The target is a CSD domain-containing protein from malvids.

Target sequence, possibly a single domain of the protein: MSDSGDRVTGKVKWFTDQKGFGFITPDDGGEGVFIHQSSIRSDGFRSLGEGEEVEFIIESDGSRTKAANVTGPNGNPIQRTSR

Starting nanobody binder, numbered sequentially along the chain like the target: QVKLQQSGGGLVQPGGSLRLSCAASESISSYNLVGWYRQAPGNQRELVATIYTARFIGYADSVKGRFTISRDNAKNTVYLQMNNLEPGDTAVYYCNLDIFDEDPIEEDYWGQGTQVTVSS

Predicted structure:
Amino acid sequence: MSDSGDRVTGKVKWFTDQKGFGFITPDDGGEGVFIHQSSIRSDGFRSLGEGEEVEFIIESDGSRTKAANVTGPNGNPIQRTSR
Amino acid sequence: QVKLQQSGGGLVQPGGSLRLSCAASESISSYNLVGWYRQAPGNQRELVATIYTARFIGYADSVKGRFTISRDNAKNTVYLQMNNLEPGDTAVYYCNLDIFDEDPIEEDYWGQGTQVTVSS
């Protein structure tokens, strides 16, 4: 909704490792938000799993939104340090 | 139905530059994700750079600061400017156009691949 930098919570709707992008469903029921692997904060692989809980910032270009600074709950990095 | 023709690869010395082009047979303005990927022998294809919509650009950590992706919708072409090339950049580079919304729509198109070789 706003791109003021507020962090929101959501769940990964889907993510494809092959192309490094997916979509997040915000917990507040808002519009789905695009996520690119370069915005994932991770201790290892920048990957997400369907249904995974995340926190993020919504950025807008005026018509579409994307997630930025994507972490796990409470700002913790995504845990992908072991395969 | 969209056909992608790549060009601009080749052999270059370390520290050199190349500009890859990916020309589409039709308008690309409706594709909301465009990108470059690369694959070296024996490795999985990896993301290099993407543009989502008009403004959201993502780069692999290994190329950030050296590579620049751009798109020119008027020319139906996607570019990858590669500067300060290193031997580790040697790979076949592929462009990709994708269109989707919140649902995973598997409508995408790939270029034929362009070899880039960085060797002294």

Every structure and effect on binding described here was predicted by a computer model, and none was measured.

## Trial 1: Gly58 to Thr

Gly58, in the binder's CDR2, lay at the edge of contact with target His36 and Ser38 and was changed to Thr. The change was predicted to be deleterious, so the starting design remained the parent sequence, the best so far and the basis of the next trial. The variant could not be placed reliably on the target, which left no contacts to explain the result.

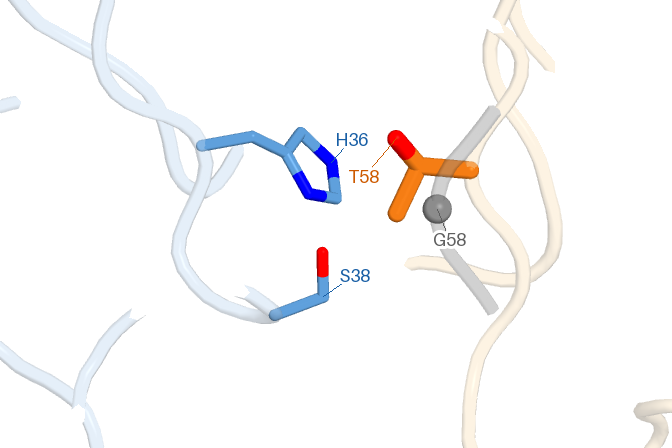
Gly58 to Thr near target His36 and Ser38, with the old residue in gray, the new one in orange and target residues in blue. Each close-up shows one of several predicted models, with close polar atoms joined by dashes; the text goes by what most predictions agree on, which may be fewer bonds.

## Trial 2: Tyr31 to Arg

Tyr31 in CDR1, which had no consistent contact with the target, was changed to Arg. Predicted affinity increased, and the variant became the parent sequence.

Arg31 rested against target Arg64 despite their shared positive charge. Binder Phe56 also reached Arg64, and binder Asp98 settled against target Lys19 and Phe21, while binder Leu47 and Phe100 lost contact with target His36 and Phe34, respectively. Arginines can stack through their flat guanidinium groups, so packing here or elsewhere may have outweighed the repulsion.

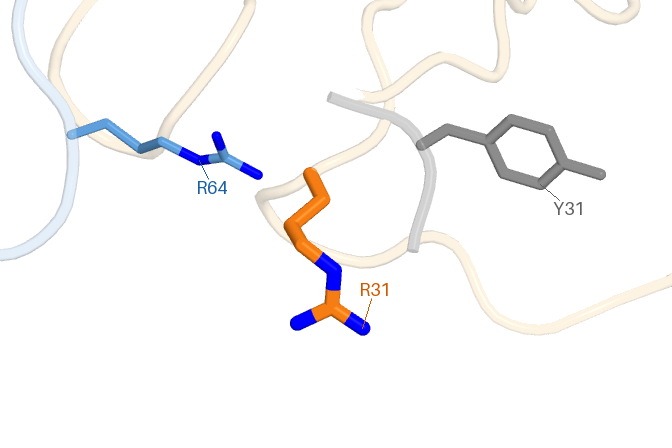
Tyr31 to Arg near target Arg64, with the old binder laid onto the new pose.

## Trial 3: Asp98 to Glu and Asp108 to Lys

In CDR3, Asp98 was changed to Glu and Asp108 to Lys. Both aspartates had formed salt bridges with target Lys19, and Asp98 had also lain against target Phe21. The variant came out far behind in the prediction and was discarded. No dependable binding pose emerged. Lys108 may have repelled Lys19, or the longer Glu98 may have fitted poorly, but the effects could not be separated.

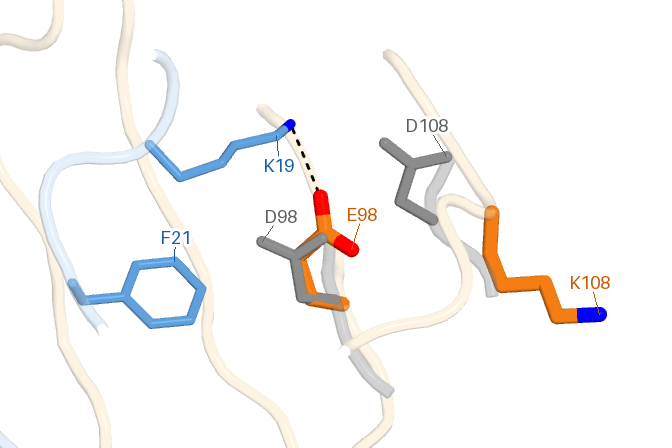
Asp98 to Glu and Asp108 to Lys, with target Lys19 and Phe21.

## Trial 4: Arg31 to Tyr and Phe56 to Leu

Binder Arg31, which touched target Arg64, was returned to Tyr, and Phe56 in CDR2 was changed to Leu. Phe56 had covered target Ser60, Asp61, Arg64, Thr65 and Lys66. The result was a much poorer predicted binder, and the parent sequence was kept. Its placement on the target was uncertain. The reversion undid an earlier gain, and Leu may also have covered less surface than the aromatic ring.

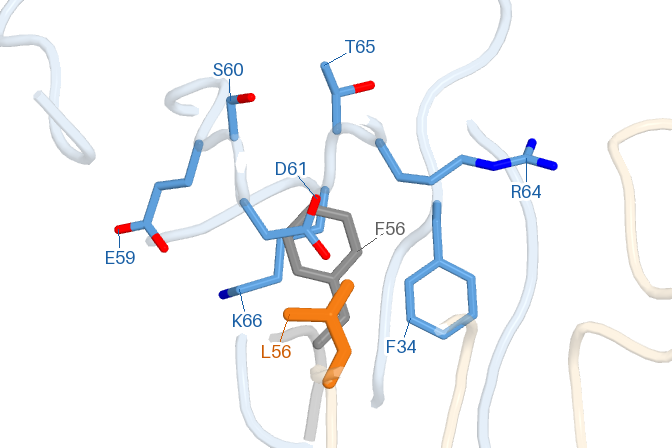
Phe56 to Leu, with target Phe34, Glu59 to Asp61 and Arg64 to Lys66.

## Trial 5: Leu33 to Met

Leu33 in CDR1, seated against target Phe21 and Phe34, was changed to Met. The variant underperformed badly in silico and was dropped. Met33 touched the same rings, so the contacts did not explain the loss. Possibly the compact, branched Leu fitted this aromatic surface better than a longer, more flexible chain.

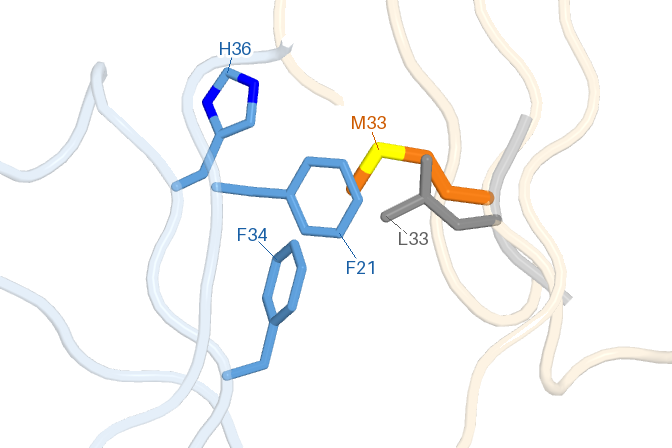
Leu33 to Met, with target Phe21, Phe34 and His36.

## Trial 6: Asp108 to Asn

Binder Asp108, a salt-bridge partner of target Lys19, was changed to Asn, which has a similar shape but no charge. Predicted affinity decreased, and Asp was retained. Asn108 only grazed Lys19. The salt bridge from binder Asp101 to target Arg64 also disappeared, as did the contact of binder Ile105 with target Trp14. Because size was nearly constant, the missing negative charge was the likely cause.

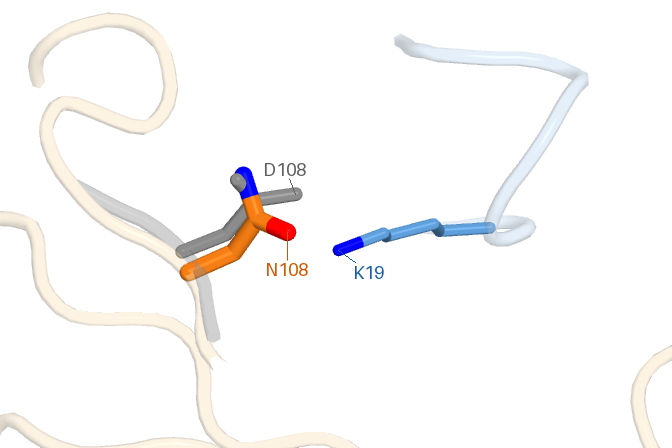
Asp108 to Asn beside target Lys19.

## Trial 7: Tyr52 to Gln

Tyr52 in CDR2 lay against target Phe23 and Phe34 and was changed to Gln. This was predicted to be strongly deleterious and was not carried forward. The modelled complex was too uncertain to show new contacts, but a polar amide was plausibly a poor substitute for a ring beside these nonpolar side chains.

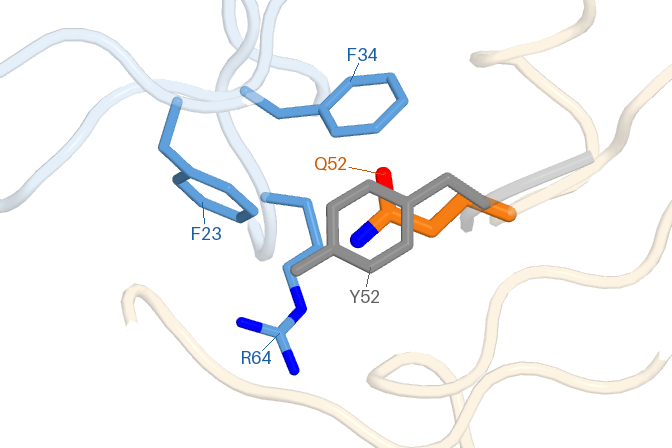
Tyr52 to Gln, with target Phe23, Phe34 and Arg64.

## Trial 8: Pro104 to Arg

Pro104 in CDR3, which rested on target Trp14, was changed to Arg. The variant came out ahead in the prediction and became the parent sequence.

Arg104 itself scarcely touched Trp14. Elsewhere, binder Tyr52, Thr53 and Phe56 gained packing against target Arg64, Asp61 and Glu59, respectively. Binder Glu102 was no longer close to the like charge of target Glu31, although binder Asp101 lost its salt bridge to Arg64. The benefit was probably indirect: proline restricts the backbone, and replacing it may have let the loop and its neighbors settle differently.

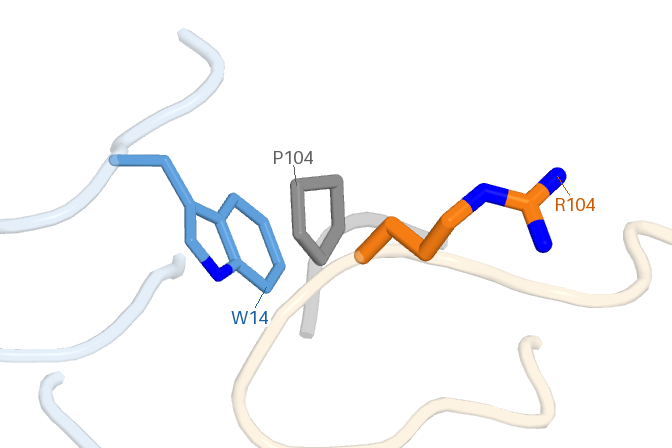
Pro104 to Arg beside target Trp14.

## Trial 9: Phe56 to Tyr

Binder Phe56, now in contact with target Glu59, Ser60, Asp61, Arg64, Thr65 and Lys66, was changed to Tyr. Predicted affinity decreased sharply, so Phe stayed. Tyr56 reached only Lys66. Binder Thr50 lost its hydrogen bond to target His36, and binder Thr53 its packing against target Asp61. The site may have lacked room for the added hydroxyl, forcing the ring out of position.

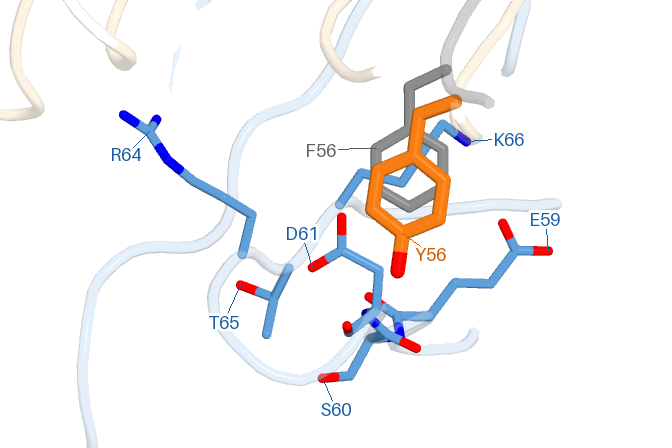
Phe56 to Tyr, with target Glu59 to Asp61 and Arg64 to Lys66.

## Trial 10: Asp108 to Glu

Binder Asp108, paired with target Lys19, was changed to the longer Glu. The change was predicted to be neutral and was not adopted. Glu108 preserved the salt bridge and also lay against the lysine. Together with the Asn result, this suggested that charge mattered more than length here.

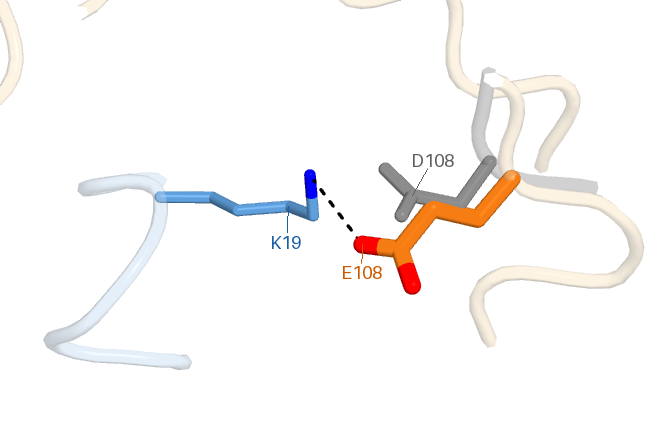
Asp108 to Glu beside target Lys19.

## Trial 11: Asn96 to Arg

Asn96 in CDR3, hydrogen-bonded to target Lys19, was changed to Arg. The variant was a poorer predicted binder and was set aside. Arg96 touched Lys19, but a pairing of positive charges had replaced the hydrogen bond. Binder Thr50, Tyr52 and Thr53 also lost interactions with target His36, Arg64 and Asp61, respectively. Repulsion or extra bulk near the lysine may have shifted the binder.

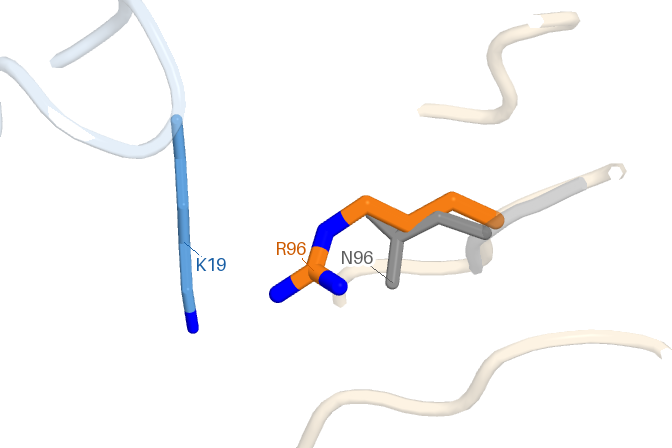
Asn96 to Arg beside target Lys19.

## Trial 12: Ile105 to Phe

Ile105 in CDR3 sat against target Trp14 and Phe21 and was changed to Phe. The variant fell far behind in the prediction, leaving the parent sequence in place.

Phe105 met the same rings, but binder Thr50 lost its hydrogen bond to target His36, and binder Thr53 and Asp98 lost packing against target Asp61 and Lys19, respectively. Binder Glu102 again approached the like-charged target Glu31. The larger side chain probably kept its local contacts at the expense of the wider fit.

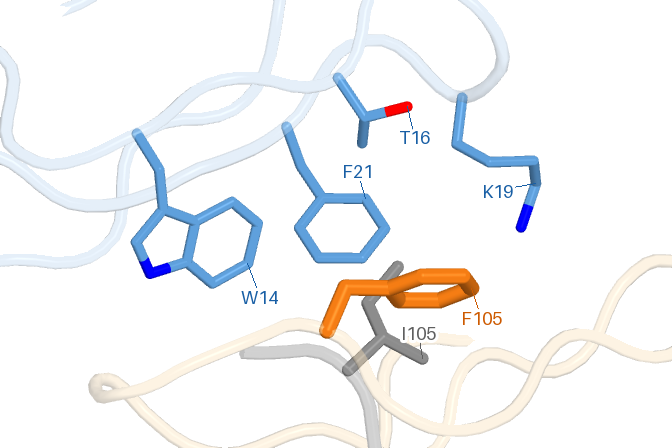
Ile105 to Phe, with target Trp14, Thr16, Lys19 and Phe21.

## Trial 13: Gly58 to Thr and Asp101 to Thr

Gly58 in CDR2 and Asp101 in CDR3 were both changed to Thr. Their contacts had been marginal, Gly58 with target Ser38 and Asp101 with target Trp14 and Phe23. The pair was predicted to be beneficial, and both changes entered the parent sequence.

Thr58 lay against target His36 and Ser38, whereas Thr101 remained peripheral. Binder Thr50 lost contact with His36, and the binder's framework Asp61 lost its salt bridge to target Arg46. Thr58 alone had been deleterious in the prediction for trial 1, so its new packing could not simply take the credit. The gain may have come from Thr101, from the combination, or from Thr58 behaving differently after the intervening changes.

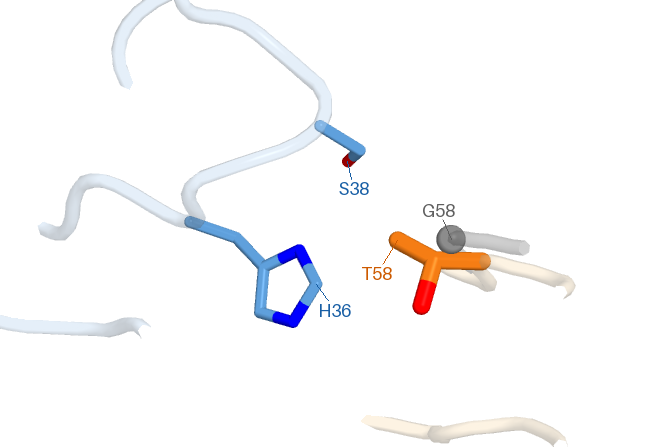
Gly58 to Thr, with target His36 and Ser38.

## Trial 14: Tyr52 to Leu and Phe56 to Ser

Binder Tyr52 was changed to Leu and Phe56 to Ser. Tyr52 had touched target Phe34 and Arg64, and Phe56 the patch between target Glu59 and Lys66. The variant underperformed by a wide margin in silico and was rejected. Leu52 kept the same partners, but Ser56 merely brushed Lys66, and binder Thr53 and Thr58 lost packing against target Asp61 and Ser38, respectively. The contacts pointed toward position 56, although this trial alone could not assign the loss.

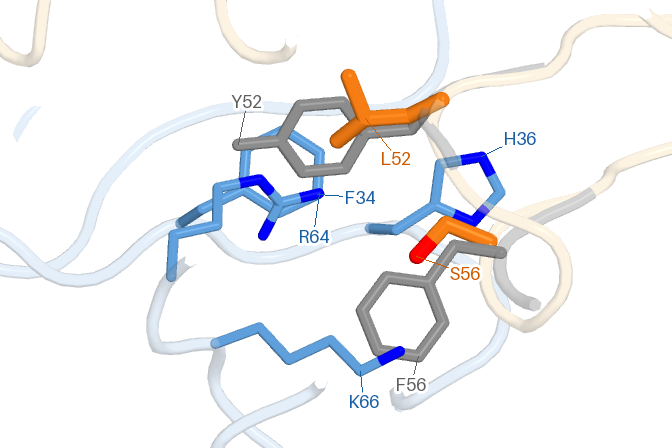
Tyr52 to Leu and Phe56 to Ser near target Phe34, His36, Arg64 and Lys66, with the old binder laid onto the new pose.

## Trial 15: Phe56 to Ser

Binder Phe56, spread across that same patch, was changed to Ser on its own. Predicted affinity decreased steeply, and the parent sequence stood. Ser56 touched only target Lys66, while binder Arg31 shifted its packing from target Arg64 to Phe23. This change was thus sufficient for a large predicted loss, probably because a small polar side chain could not fill the space left by the ring.

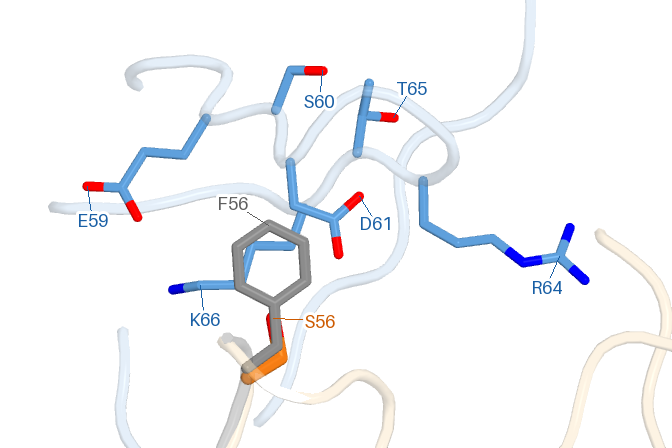
Phe56 to Ser, with target Glu59 to Asp61 and Arg64 to Lys66.

## Trial 16: Tyr52 to Leu

Binder Tyr52, against target Phe34 and Arg64, was changed to Leu alone. The variant came out about level in the prediction, and Tyr was kept. Leu52 held the contact with Phe34 but not with Arg64. A sizeable hydrophobic side chain therefore appeared to suffice, which supported Ser56 as the main cause of the loss in trial 14.

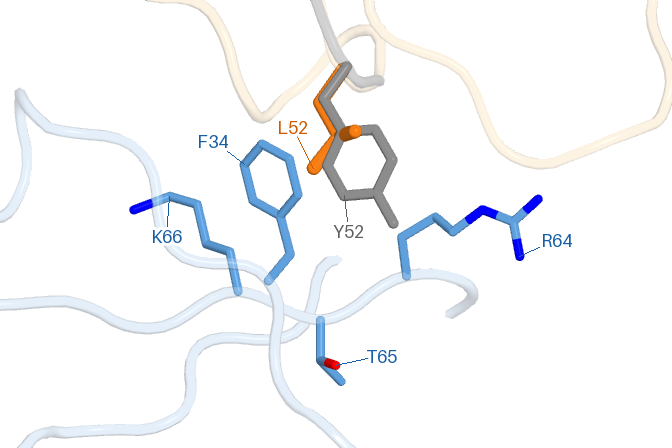
Tyr52 to Leu, with target Phe34, Arg64, Thr65 and Lys66.

## Trial 17: Asp108 to Glu

Binder Asp108, still bridged to target Lys19, was changed to Glu in the parent sequence that now carried Thr58 and Thr101. Predicted affinity was essentially unchanged, and Asp remained. The salt bridge survived, as in trial 10, again suggesting that either acid could serve.

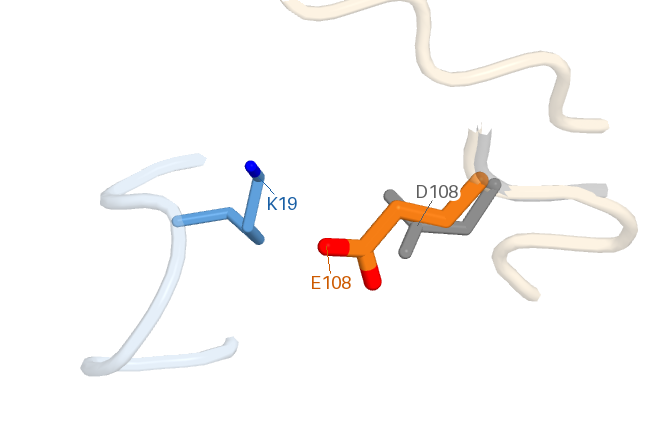
Asp108 to Glu, with target Lys19.

## Trial 18: Tyr52 to Ser

Binder Tyr52, whose side chain met target Phe34 and Arg64, was changed to Ser. The change was predicted to be deleterious and was not kept. Ser52 made no persistent contact, and binder Thr53 and Phe56 lost packing against target Asp61 and Glu59, respectively. With Leu tolerated and both Gln and Ser disfavored, this position seemed to need nonpolar bulk against Phe34.

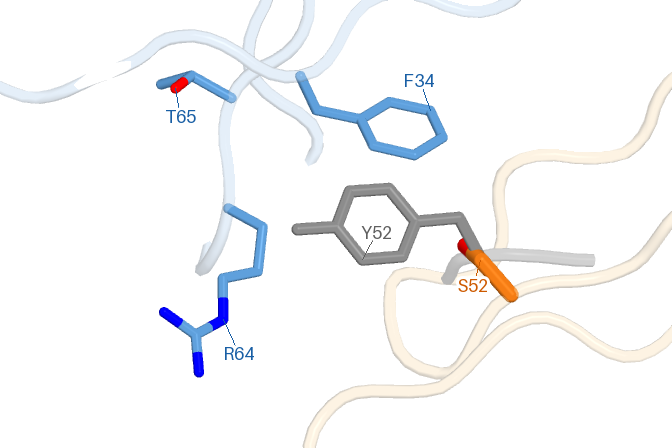
Tyr52 to Ser, with target Phe34, Arg64 and Thr65.

## Trial 19: Thr53 to Ser and Phe56 to Ser

Thr53 and Phe56 in CDR2 were both changed to Ser. Thr53 had hydrogen-bonded to target Asp61 and lain against it and Arg64, while Phe56 had covered the patch between target Glu59 and Lys66. The variant was a far poorer predicted binder and was discarded.

Ser53 kept only the hydrogen bond, and Ser56 touched only Lys66. Binder Arg31 moved from target Arg64 to Phe23, while Arg64 gained a backbone hydrogen bond with binder Tyr52 and came near the like charge of binder Arg71. Ser56 alone had already caused a large predicted loss, so the effect of Ser53 remained unknown.

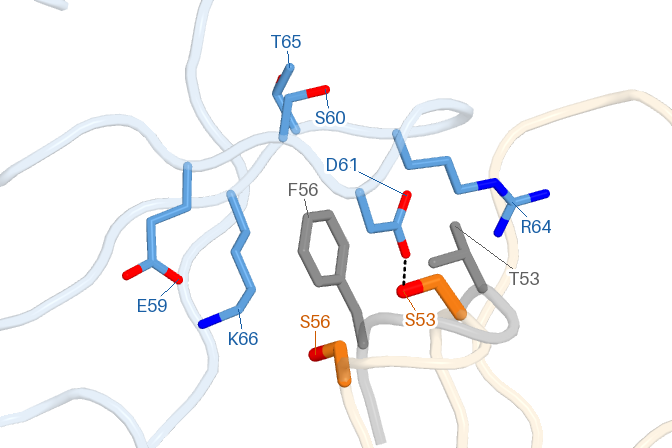
Thr53 to Ser and Phe56 to Ser, with target Glu59 to Asp61 and Arg64 to Lys66.

## The final design and what the predictions favor

The best design came from trial 13 and carried Tyr31 to Arg, Gly58 to Thr, Asp101 to Thr and Pro104 to Arg. It far outperformed the starting design in silico, and its interface was predicted with confidence.

Final sequence: QVKLQQSGGGLVQPGGSLRLSCAASESISSRNLVGWYRQAPGNQRELVATIYTARFITYADSVKGRFTISRDNAKNTVYLQMNNLEPGDTAVYYCNLDIFTEDRIEEDYWGQGTQVTVSS

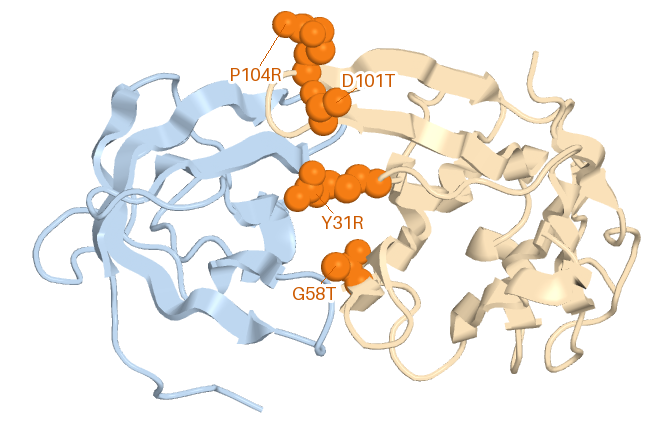
The final complex, with the target in pale blue, the binder in pale orange and side chains that differ from the start as orange spheres.

The predictions favored a binder that covered the target's aromatic surface of Trp14, Phe21, Phe23 and Phe34 with well-fitted hydrophobic side chains. Binder Leu33, Tyr52, Phe100 and Ile105 did this, and Leu served about equally at position 52. Binder Phe56 carried the contact with the patch between target Glu59 and Lys66, alongside a hydrogen bond from binder Thr53 to target Asp61.

Around target Lys19, the favored arrangement was binder Asn96, Asp98 and either Asp or Glu at 108. Binder Glu102 and Asp103 paired with target Lys13, although they, like Phe100, were never varied. Arg was preferred at binder positions 31 and 104, perhaps for indirect reasons, and Thr58 and Thr101 were supported only as a pair.

The predictions argued against removing the negative charge at binder position 108, bringing positive charge close to target Lys19, or placing polar Gln or Ser at binder position 52 or Ser at 56. They also argued against trusting chemical similarity at closely packed binder sites: Leu33 to Met, Phe56 to Tyr and Ile105 to Phe each brought a large loss in predicted affinity.